The target was a bacterial DNA-binding transcriptional regulator of the MerR family.

Target sequence: MTIQEAARRSGLSAHTLRYYERIGLIHSVGRDGSGHRDYAEEDLQWLEFLLKLRTTGMPIADMCRYAELRRMGDHTATERMHMLELHRERVRSRIAELTQDLKVLDYKIDNYRELM

Starting antibody Fv, with the heavy chain (HC) and light chain (LC) each numbered sequentially: VH: EVQLVQSGAEVKKPGESLKISCKGSGYNFTVYGIGWVRQMPGKGLEWMGMIFPGSSHIYYSEKFKVQVTISADKSISTAYLQWSSLKASDTAMYYCARVNPRSQYAMDYWGQGTLVTVSS VL: DIVMTQTPLSLSVTPGQPASISCRSSQSFPSLEDPPNLHWYLQKPGQSPQLLIYEVSKRFSGVPDRFSGSGSGTDFTLKISRVEAEDVGVYYCMQPHFTTFTFGQGTKVEIK

Predicted complex (target, then binder):
Amino acid sequence: MTIQEAARRSGLSAHTLRYYERIGLIHSVGRDGSGHRDYAEEDLQWLEFLLKLRTTGMPIADMCRYAELRRMGDHTATERMHMLELHRERVRSRIAELTQDLKVLDYKIDNYRELM
Amino acid sequence: EVQLVQSGAEVKKPGESLKISCKGSGYNFTVYGIGWVRQMPGKGLEWMGMIFPGSSHIYYSEKFKVQVTISADKSISTAYLQWSSLKASDTAMYYCARVNPRSQYAMDYWGQGTLVTVSS
Amino acid sequence: DIVMTQTPLSLSVTPGQPASISCRSSQSFPSLEDPPNLHWYLQKPGQSPQLLIYEVSKRFSGVPDRFSGSGSGTDFTLKISRVEAEDVGVYYCMQPHFTTFTFGQGTKVEIK
Repeated sequence: MTIQEAARRSGLSAHTLRYYERIGLIHSVGRDGSGHRDYAEEDLQWLEFLLKLRTTGMPIADMCRYAELRRMGDHTATERMHMLELHRERVRSRIAELTQDLKVLDYKIDNYRELM
Repeated sequence: EVQLVQSGAEVKKPGESLKISCKGSGYNFTVYGIGWVRQMPGKGLEWMGMIFPGSSHIYYSEKFKVQVTISADKSISTAYLQWSSLKASDTAMYYCARVNPRSQYAMDYWGQGTLVTVSS
Repeated sequence: DIVMTQTPLSLSVTPGQPASISCRSSQSFPSLEDPPNLHWYLQKPGQSPQLLIYEVSKRFSGVPDRFSGSGSGTDFTLKISRVEAEDVGVYYCMQPHFTTFTFGQGTKVEIK
């Protein structure tokens, strides 16, 4: 698929896809008979995973290191797992904070219901 | 209020085992880490490693990876640092600290320290 | 391996005067889009270390506003606008790098 179709399916701009390629988050994709980028489904699956890392707050530097390790092959799998496990602690801590905030909101809402 | 309370000072001989503790209170123990820091007499701070008790994930500095064991018991909000065979060079102050993953792993609250003296 | 280099290693300051401590990381600077990942600690004489500044420039709870942090890339600075007697101690920078953490060697601050 074209870069425009990949952008549409991922929800990213074509400029963002080119940027991710420049910094090594996305490895070079195949080219069609006209020399244009031809994204495969596995490129989109990889991009979807990267977007989950970014939206959960993984630093770009860590994502780039993770992508570099992935390109080096299966012998880096343990190091990659440890990076994801540490990032998961960031996500777990954020979830706990939001859960506590929700309890405060629930308490406030219940108080207003008692006034009704 | 957040508190980390460490076990008391230890005087040991080379070859003995030791397990020191760090008890956390006043916060959710399972969503923060506990880091261990060594300070040799007259020296600076050295990061030894950390544990996230909620997931039981442990990270070691390469320097300390085979020298100590880090563990935790989340049911009593306590982390541990353990040696199977102490050396005289293990004489130091050992601090625990709470690791906040949401602030780029800053160590925000510290224990009072445990002085370990290993002498022949 | 990552090395955190602090300068100076020792600093003698007249009370009420400013002080500045530098910390340099041996690793390439992170992206400007990334959250800042350098922290400062103070160890007063006979005490445990305490967090002063986290994420380069954020003061921890209870830290006086005479302490400020700045920097980017590999170069970071802690400033004390007016040194007081209670500011005596050893200051450490620390940076997490992926799954490992590294302290600077420390800067001892003394009163003249």

All structures and effects on binding below were a prediction model's estimates, and none was measured.

## Step 1: LC Asp34Gly

LC Asp34Gly was likely a wash. The aspartate had rested against target Pro59 and Ile60 and hydrogen-bonded to the backbone of Ile60 and Ala61. Glycine kept no stable contact, and the pose shifted, bringing HC Ser55 against target Arg92 and HC His57 against target Arg88. Those gains may have offset the losses. The starting design remained the parent sequence.

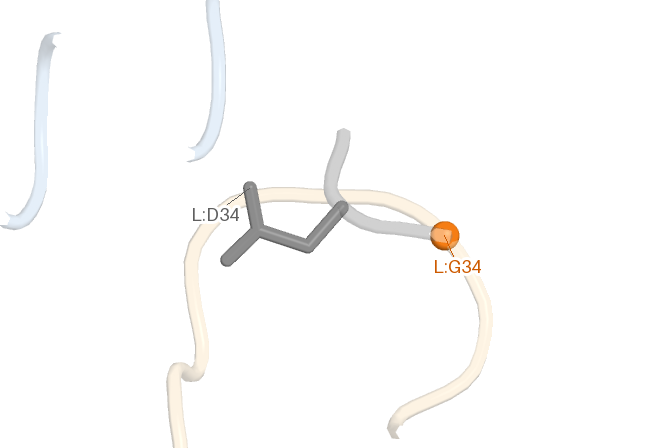
LC Asp34Gly, with the old binder overlaid on the new pose, the old side chain gray and the new one orange; target residues, blue in close-ups, are too distant to appear here. These views use one predicted model apiece and draw its polar contacts as dashes; some don't hold up in repeat predictions, and the text doesn't count them.

## Step 2: HC Val31Tyr + HC Tyr105Ile

The predicted effect of HC Val31Tyr + HC Tyr105Ile on binding was detrimental. HC Val31 had touched target Ala96, while HC Tyr105 had lain against target Leu86 and Arg90 and hydrogen-bonded to the Leu86 backbone. An isoleucine side chain cannot make that bond, but the variant had no reliable pose and neither mutation was isolated. Both were dropped.

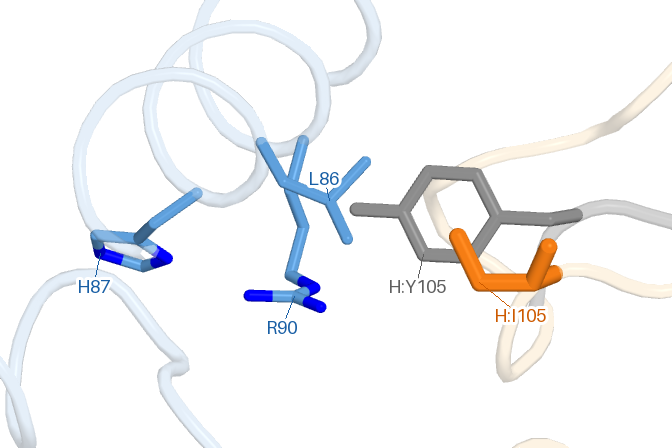
HC Tyr105Ile with target Leu86, His87 and Arg90.

## Step 3: LC Thr99Arg

With LC Thr99Arg in place, the binder was predicted to bind the target more loosely. Threonine had nestled against target His82, Met83 and Leu86, whereas the variant could not be placed with confidence. A long, charged side chain probably fitted this largely nonpolar patch poorly. Threonine stayed.

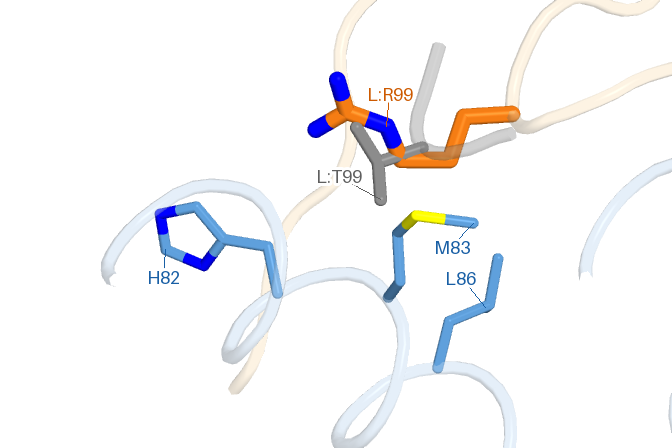
LC Thr99Arg with target His82, Met83 and Leu86.

## Step 4: HC Tyr59Ile

HC Tyr59Ile likely made little difference. Tyrosine had contacted target His82 and Leu86 and hydrogen-bonded to their backbone. Isoleucine kept only the packing against Leu86, suggesting that nonpolar contact mattered more here than the hydrogen bonds. The parent sequence was unchanged.

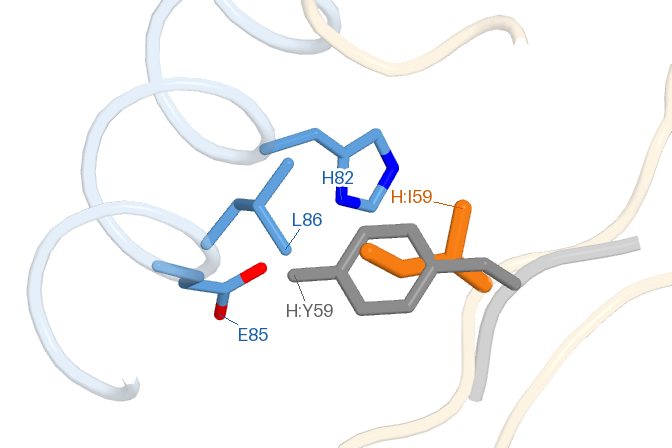
HC Tyr59Ile with target His82, Glu85 and Leu86.

## Step 5: HC Gly54Tyr + LC Phe98Gln

The computed effect of HC Gly54Tyr + LC Phe98Gln on binding was unfavorable. HC Gly54 had only grazed target Arg92, while LC Phe98 had leaned on target Asp62, Arg65 and Met83. No dependable pose emerged. Either the added bulk or the loss of the phenyl ring could have been responsible, and neither mutation was kept.

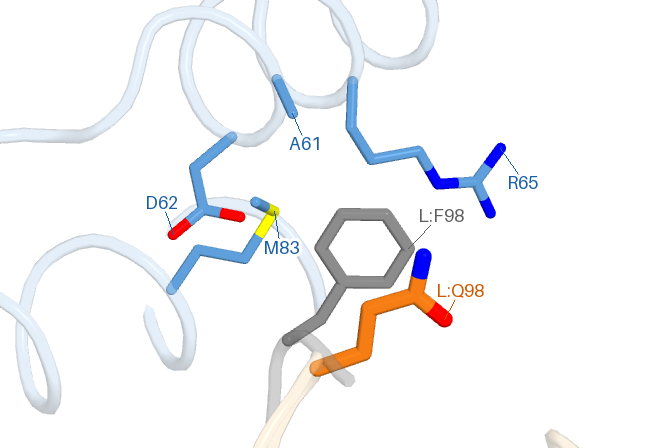
LC Phe98Gln, overlaid on the earlier pose, with target Ala61, Asp62, Arg65 and Met83.

## Step 6: HC Phe52Tyr + HC Pro101Asn

Once HC Phe52Tyr + HC Pro101Asn was introduced, the binder was expected to hold the target more loosely. HC Phe52 had covered target Leu86 and Glu89, and HC Pro101 had sat against target Glu89, Arg90 and Ser93. The variant's placement was uncertain. Removing proline may have made CDR-H3 more flexible, although this pair alone could not show that. Both were discarded.

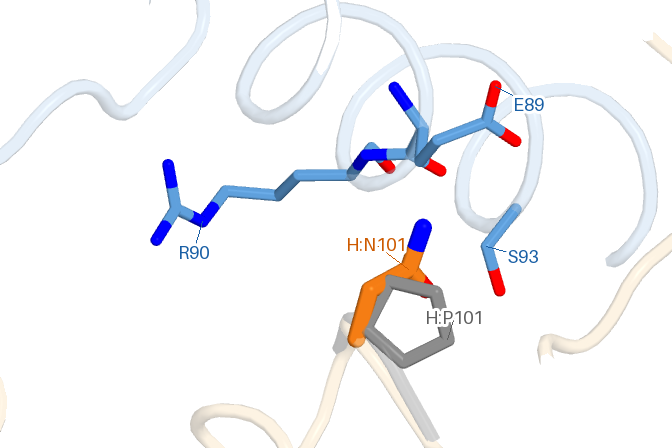
HC Pro101Asn, overlaid on the earlier pose, with target Glu89, Arg90 and Ser93.

## Step 7: LC Leu32Ser

LC Leu32Ser was likely an improvement. Neither leucine nor serine made lasting contact with the target from this CDR-L1 position, so the contacts did not explain the gain. The mutation entered the parent sequence.

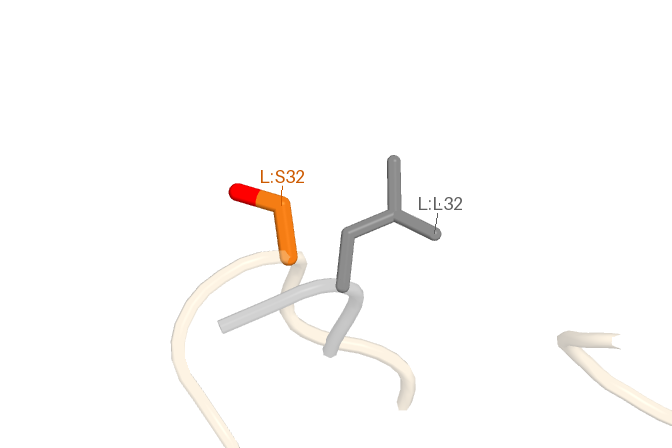
LC Leu32Ser, with no target residue near enough to be drawn.

## Step 8: HC Val31Phe + LC Pro35Asn

The modelled effect of HC Val31Phe + LC Pro35Asn on binding was favorable. HC Phe31 kept valine's contact with target Ala96, reached Gln100, and hydrogen-bonded through its own backbone to target Ser93. LC Asn35 touched target Ala61, while LC Pro36 took over the old contact with target Pro59. HC Gln104 and LC Asn37 gained hydrogen bonds to target Asp62, though HC Tyr59 lost its bonds to the target backbone. The larger ring, the rearranged CDR-L1 contacts or both may have helped. The pair was carried forward.

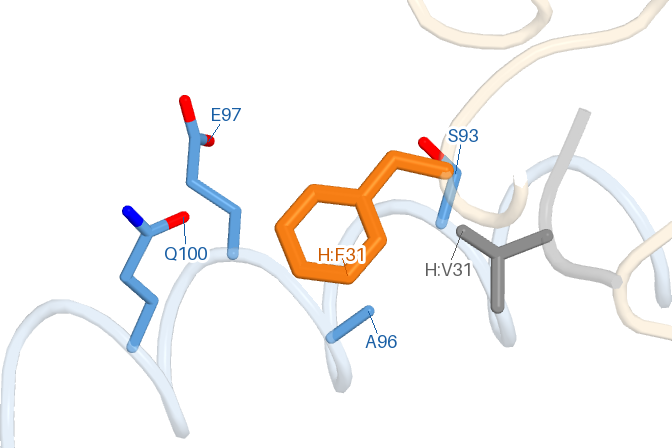
HC Val31Phe with target Ser93, Ala96, Glu97 and Gln100.

## Step 9: LC Asn35Ile

With LC Asn35Ile, the binder was predicted to bind far more loosely. Asparagine had rested on target Ala61, and the variant gave no trustworthy pose. That modest contact hardly explained so large a drop; perhaps the loop accommodated proline and asparagine but not a beta-branched side chain. Asparagine was retained.

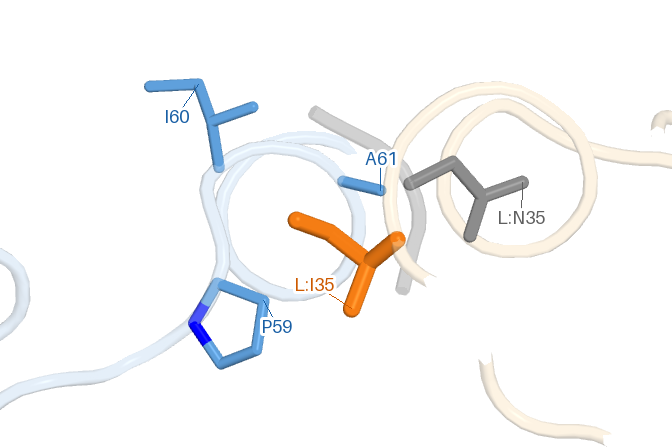
LC Asn35Ile with target Pro59, Ile60 and Ala61.

## Step 10: HC Thr30Asn + HC His57Leu

HC Thr30Asn + HC His57Leu was likely a gain. HC Asn30 brushed target Arg92, where threonine had made no steady contact. HC Leu57 traded histidine's hydrogen bond to target Glu89 for packing against Glu85 and Glu89, presumably along their nonpolar stems. HC Phe31 also settled against target Arg92 and Ser93, and HC Ser55 hydrogen-bonded to that arginine. The credit could not be divided, and both mutations joined the parent sequence.

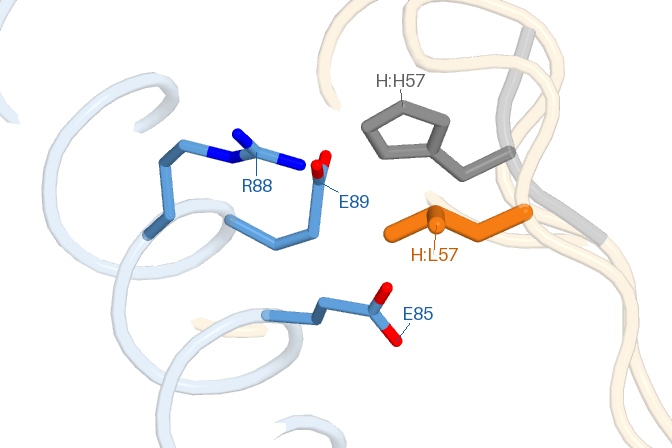
HC His57Leu with target Glu85, Arg88 and Glu89.

## Step 11: LC Phe98Glu

The predicted effect of LC Phe98Glu on binding was severely detrimental. Phenylalanine had lain against target Arg65 and Met83. Glutamate still touched Met83 and formed a salt bridge with Arg65, but sat near the negatively charged target Glu79. HC Gln104 and LC Asn37 also lost their bonds to target Asp62. Repulsion and the missing ring probably outweighed the salt bridge, and phenylalanine stayed.

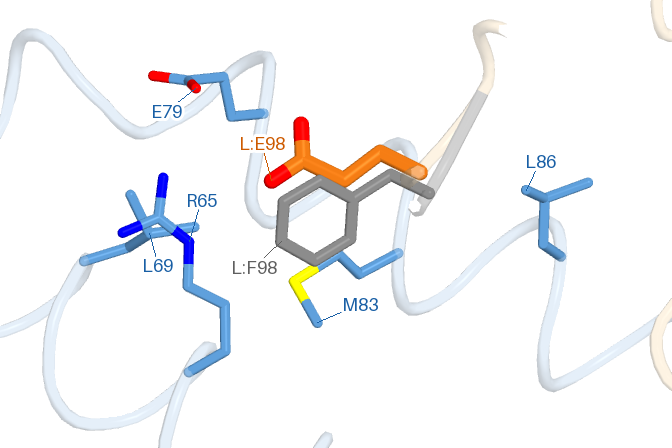
LC Phe98Glu with target Arg65, Glu79 and Met83.

## Step 12: HC Pro101Leu

Once HC Pro101Leu was introduced, modelled binding became much weaker. Proline had fitted against target Glu89, Arg90 and Ser93, whereas leucine reached only Glu89. Nearby, HC Arg102 lost its packing with target Glu97, and HC Gln104 its bond to target Asp62. New contacts, including a salt bridge from LC Asp34 to target Arg54, did not compensate. Proline, which may have held CDR-H3 in shape, was kept.

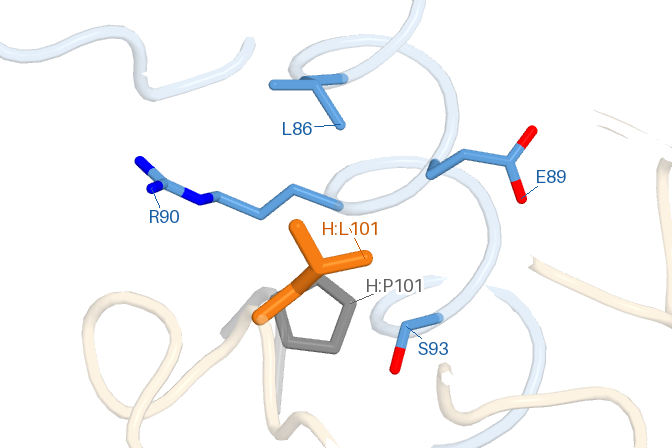
HC Pro101Leu with target Leu86, Glu89, Arg90 and Ser93.

## Step 13: HC Gln104Tyr

HC Gln104Tyr was likely an improvement. Glutamine had hydrogen-bonded to target Asp62 and Arg90. Tyrosine kept the Asp62 bond and added packing against target Pro59 and Asp62. The HC Pro101 backbone now bonded to target Arg90, and LC Glu33 engaged target Tyr19 and Ile60. Although some other contacts lapsed, a broad ring with a polar tip seemed to suit this spot. The mutation was adopted.

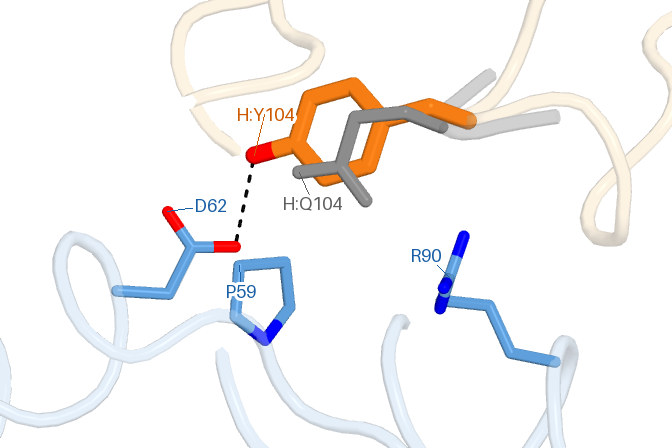
HC Gln104Tyr with target Pro59, Asp62 and Arg90.

## Step 14: HC Tyr59Pro + LC Phe98Leu

The computed effect of HC Tyr59Pro + LC Phe98Leu on binding was detrimental. HC Tyr59 had touched target His82 and Leu86 and hydrogen-bonded to Glu85. Proline kept none of this, not even the Leu86 contact that isoleucine had preserved in step 4. LC Leu98 stayed on target Met83 but exchanged Arg65 for Glu79. Either change could have caused the drop, and the parent sequence stood.

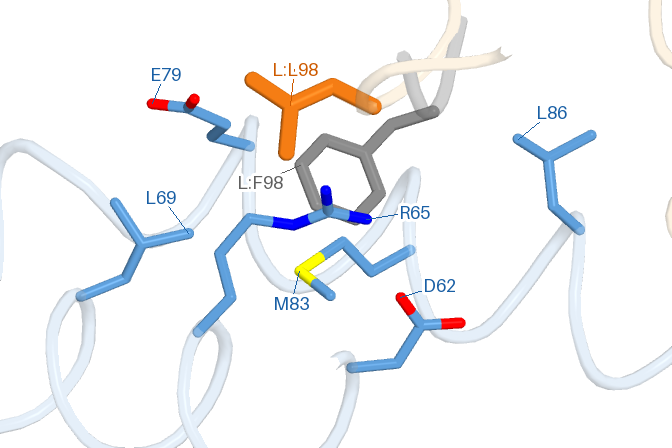
LC Phe98Leu with target Arg65, Glu79 and Met83.

## Step 15: HC Gly54Phe + HC Pro101Ile

With HC Gly54Phe + HC Pro101Ile, the binder was expected to bind more loosely. HC Phe54 pressed against target Arg92, which glycine had only skimmed, but HC Asn30 and HC Phe31 lost their hold on that arginine. HC Ile101 contacted target Leu86, Glu89 and Arg90, giving up proline's contact with Ser93 and backbone bond to Arg90. Crowding at target Arg92 and an altered CDR-H3 were both plausible causes. Neither mutation was kept.

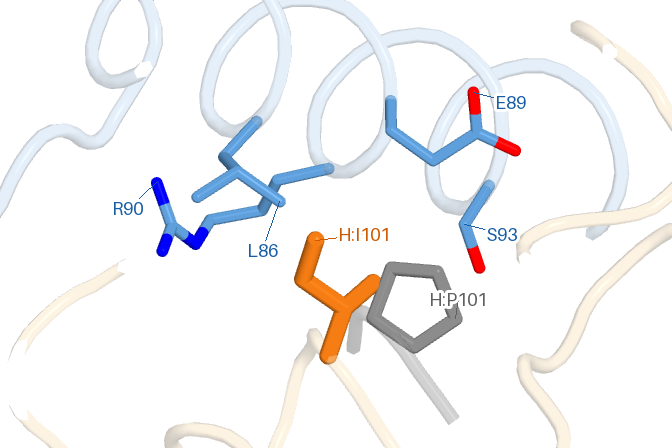
HC Pro101Ile with target Leu86, Glu89, Arg90 and Ser93.

## Step 16: HC Phe52Tyr + LC Phe98Tyr

HC Phe52Tyr + LC Phe98Tyr was likely a wash. HC Tyr52 covered target Leu86 and Glu89 as phenylalanine had. LC Tyr98 kept target Met83, left Arg65, and reached Leu86 and Asp62, hydrogen-bonding to the latter. Preserving the rings apparently sufficed, which also pointed to HC Pro101Asn as the likelier cause in step 6. The parent sequence kept both phenylalanines.

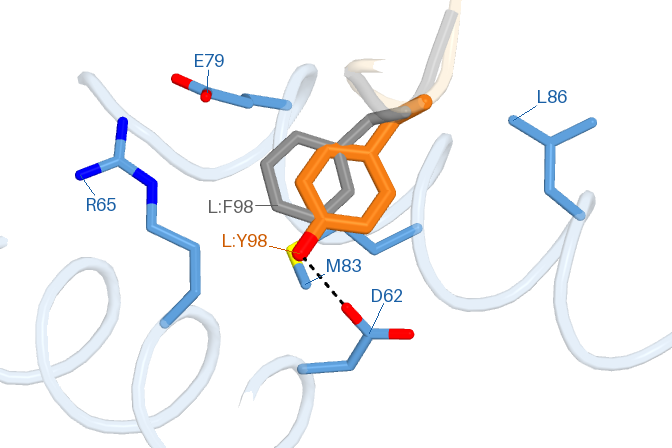
LC Phe98Tyr with target Asp62, Arg65, Met83 and Leu86.

## Step 17: HC Tyr105Lys + LC Pro36Trp

The predicted effect of HC Tyr105Lys + LC Pro36Trp on binding was strongly detrimental. Lysine scarcely reached target Leu86, losing tyrosine's packing against Leu86 and Arg90 and its bond to the Leu86 backbone. LC Trp36 sat on target Ala61 instead of Pro59, while LC Asn35 lost target Ala61 and LC Glu33 lost target Ile60. Both loops appeared disturbed, so neither mutation could be blamed alone. The pair was dropped.

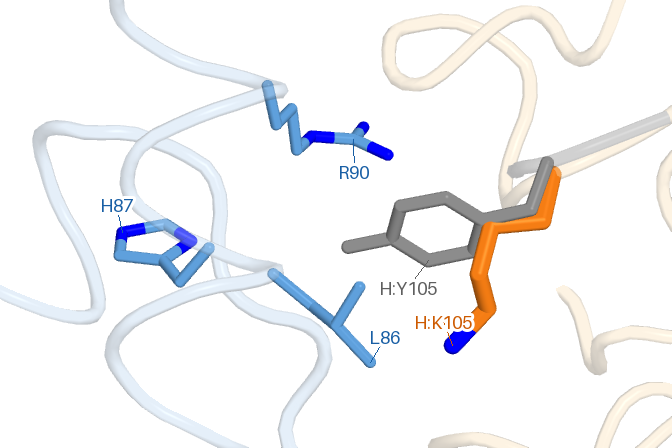
HC Tyr105Lys with target Leu86, His87 and Arg90.

## Final sequence

The best design was the parent sequence from step 13, carrying HC Thr30Asn + HC Val31Phe + HC His57Leu + HC Gln104Tyr + LC Leu32Ser + LC Pro35Asn. It ranked far above the start, and its interface was predicted with confidence.

Its sequence was: VH: EVQLVQSGAEVKKPGESLKISCKGSGYNFNFYGIGWVRQMPGKGLEWMGMIFPGSSLIYYSEKFKVQVTISADKSISTAYLQWSSLKASDTAMYYCARVNPRSYYAMDYWGQGTLVTVSS VL: DIVMTQTPLSLSVTPGQPASISCRSSQSFPSSEDNPNLHWYLQKPGQSPQLLIYEVSKRFSGVPDRFSGSGSGTDFTLKISRVEAEDVGVYYCMQPHFTTFTFGQGTKVEIK

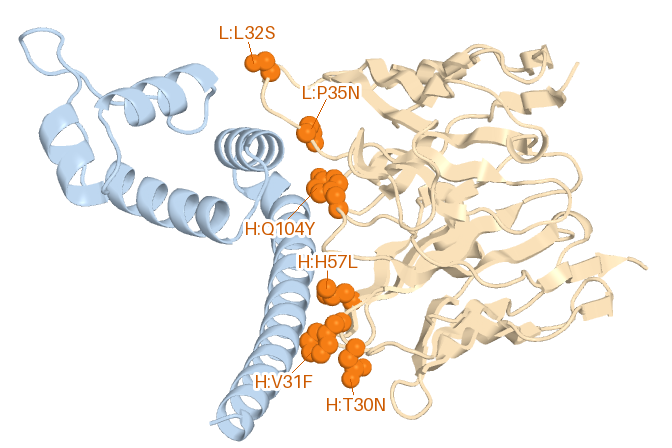
The whole final complex, with the target pale blue, the binder pale orange and side chains that differ from the start as orange spheres.

## What the predictions favored

The predictions favored rings and nonpolar side chains along the target's helical stretch from His82 to Glu97. HC Phe52, Tyr59 and Tyr105 gathered around target Leu86, with HC Leu57 and Phe31 extending the packing and HC Pro101 fitting against the helix. Polar support came from HC Asn30 and Ser55 at target Arg92, and from HC Arg102, never varied, which formed a salt bridge with target Glu97.

Around target Pro59 to Arg65, they favored a hydrogen-bonding aromatic at HC 104 and phenylalanine or tyrosine at LC 98, alongside LC Glu33, Asn35 and Pro36. Serine was preferred to leucine at LC 32 despite making no steady contact. Isoleucine at HC 59 and glycine at LC 34 were tolerated in the starting design.

The clearest things to avoid were a negative charge at LC 98, arginine in place of the small LC Thr99, isoleucine at LC 35 and leucine at HC 101. Paired mutations argued less firmly against other replacements of HC Pro101, the loss of HC Tyr105, proline at HC 59, and bulky rings at HC 54 or LC 36.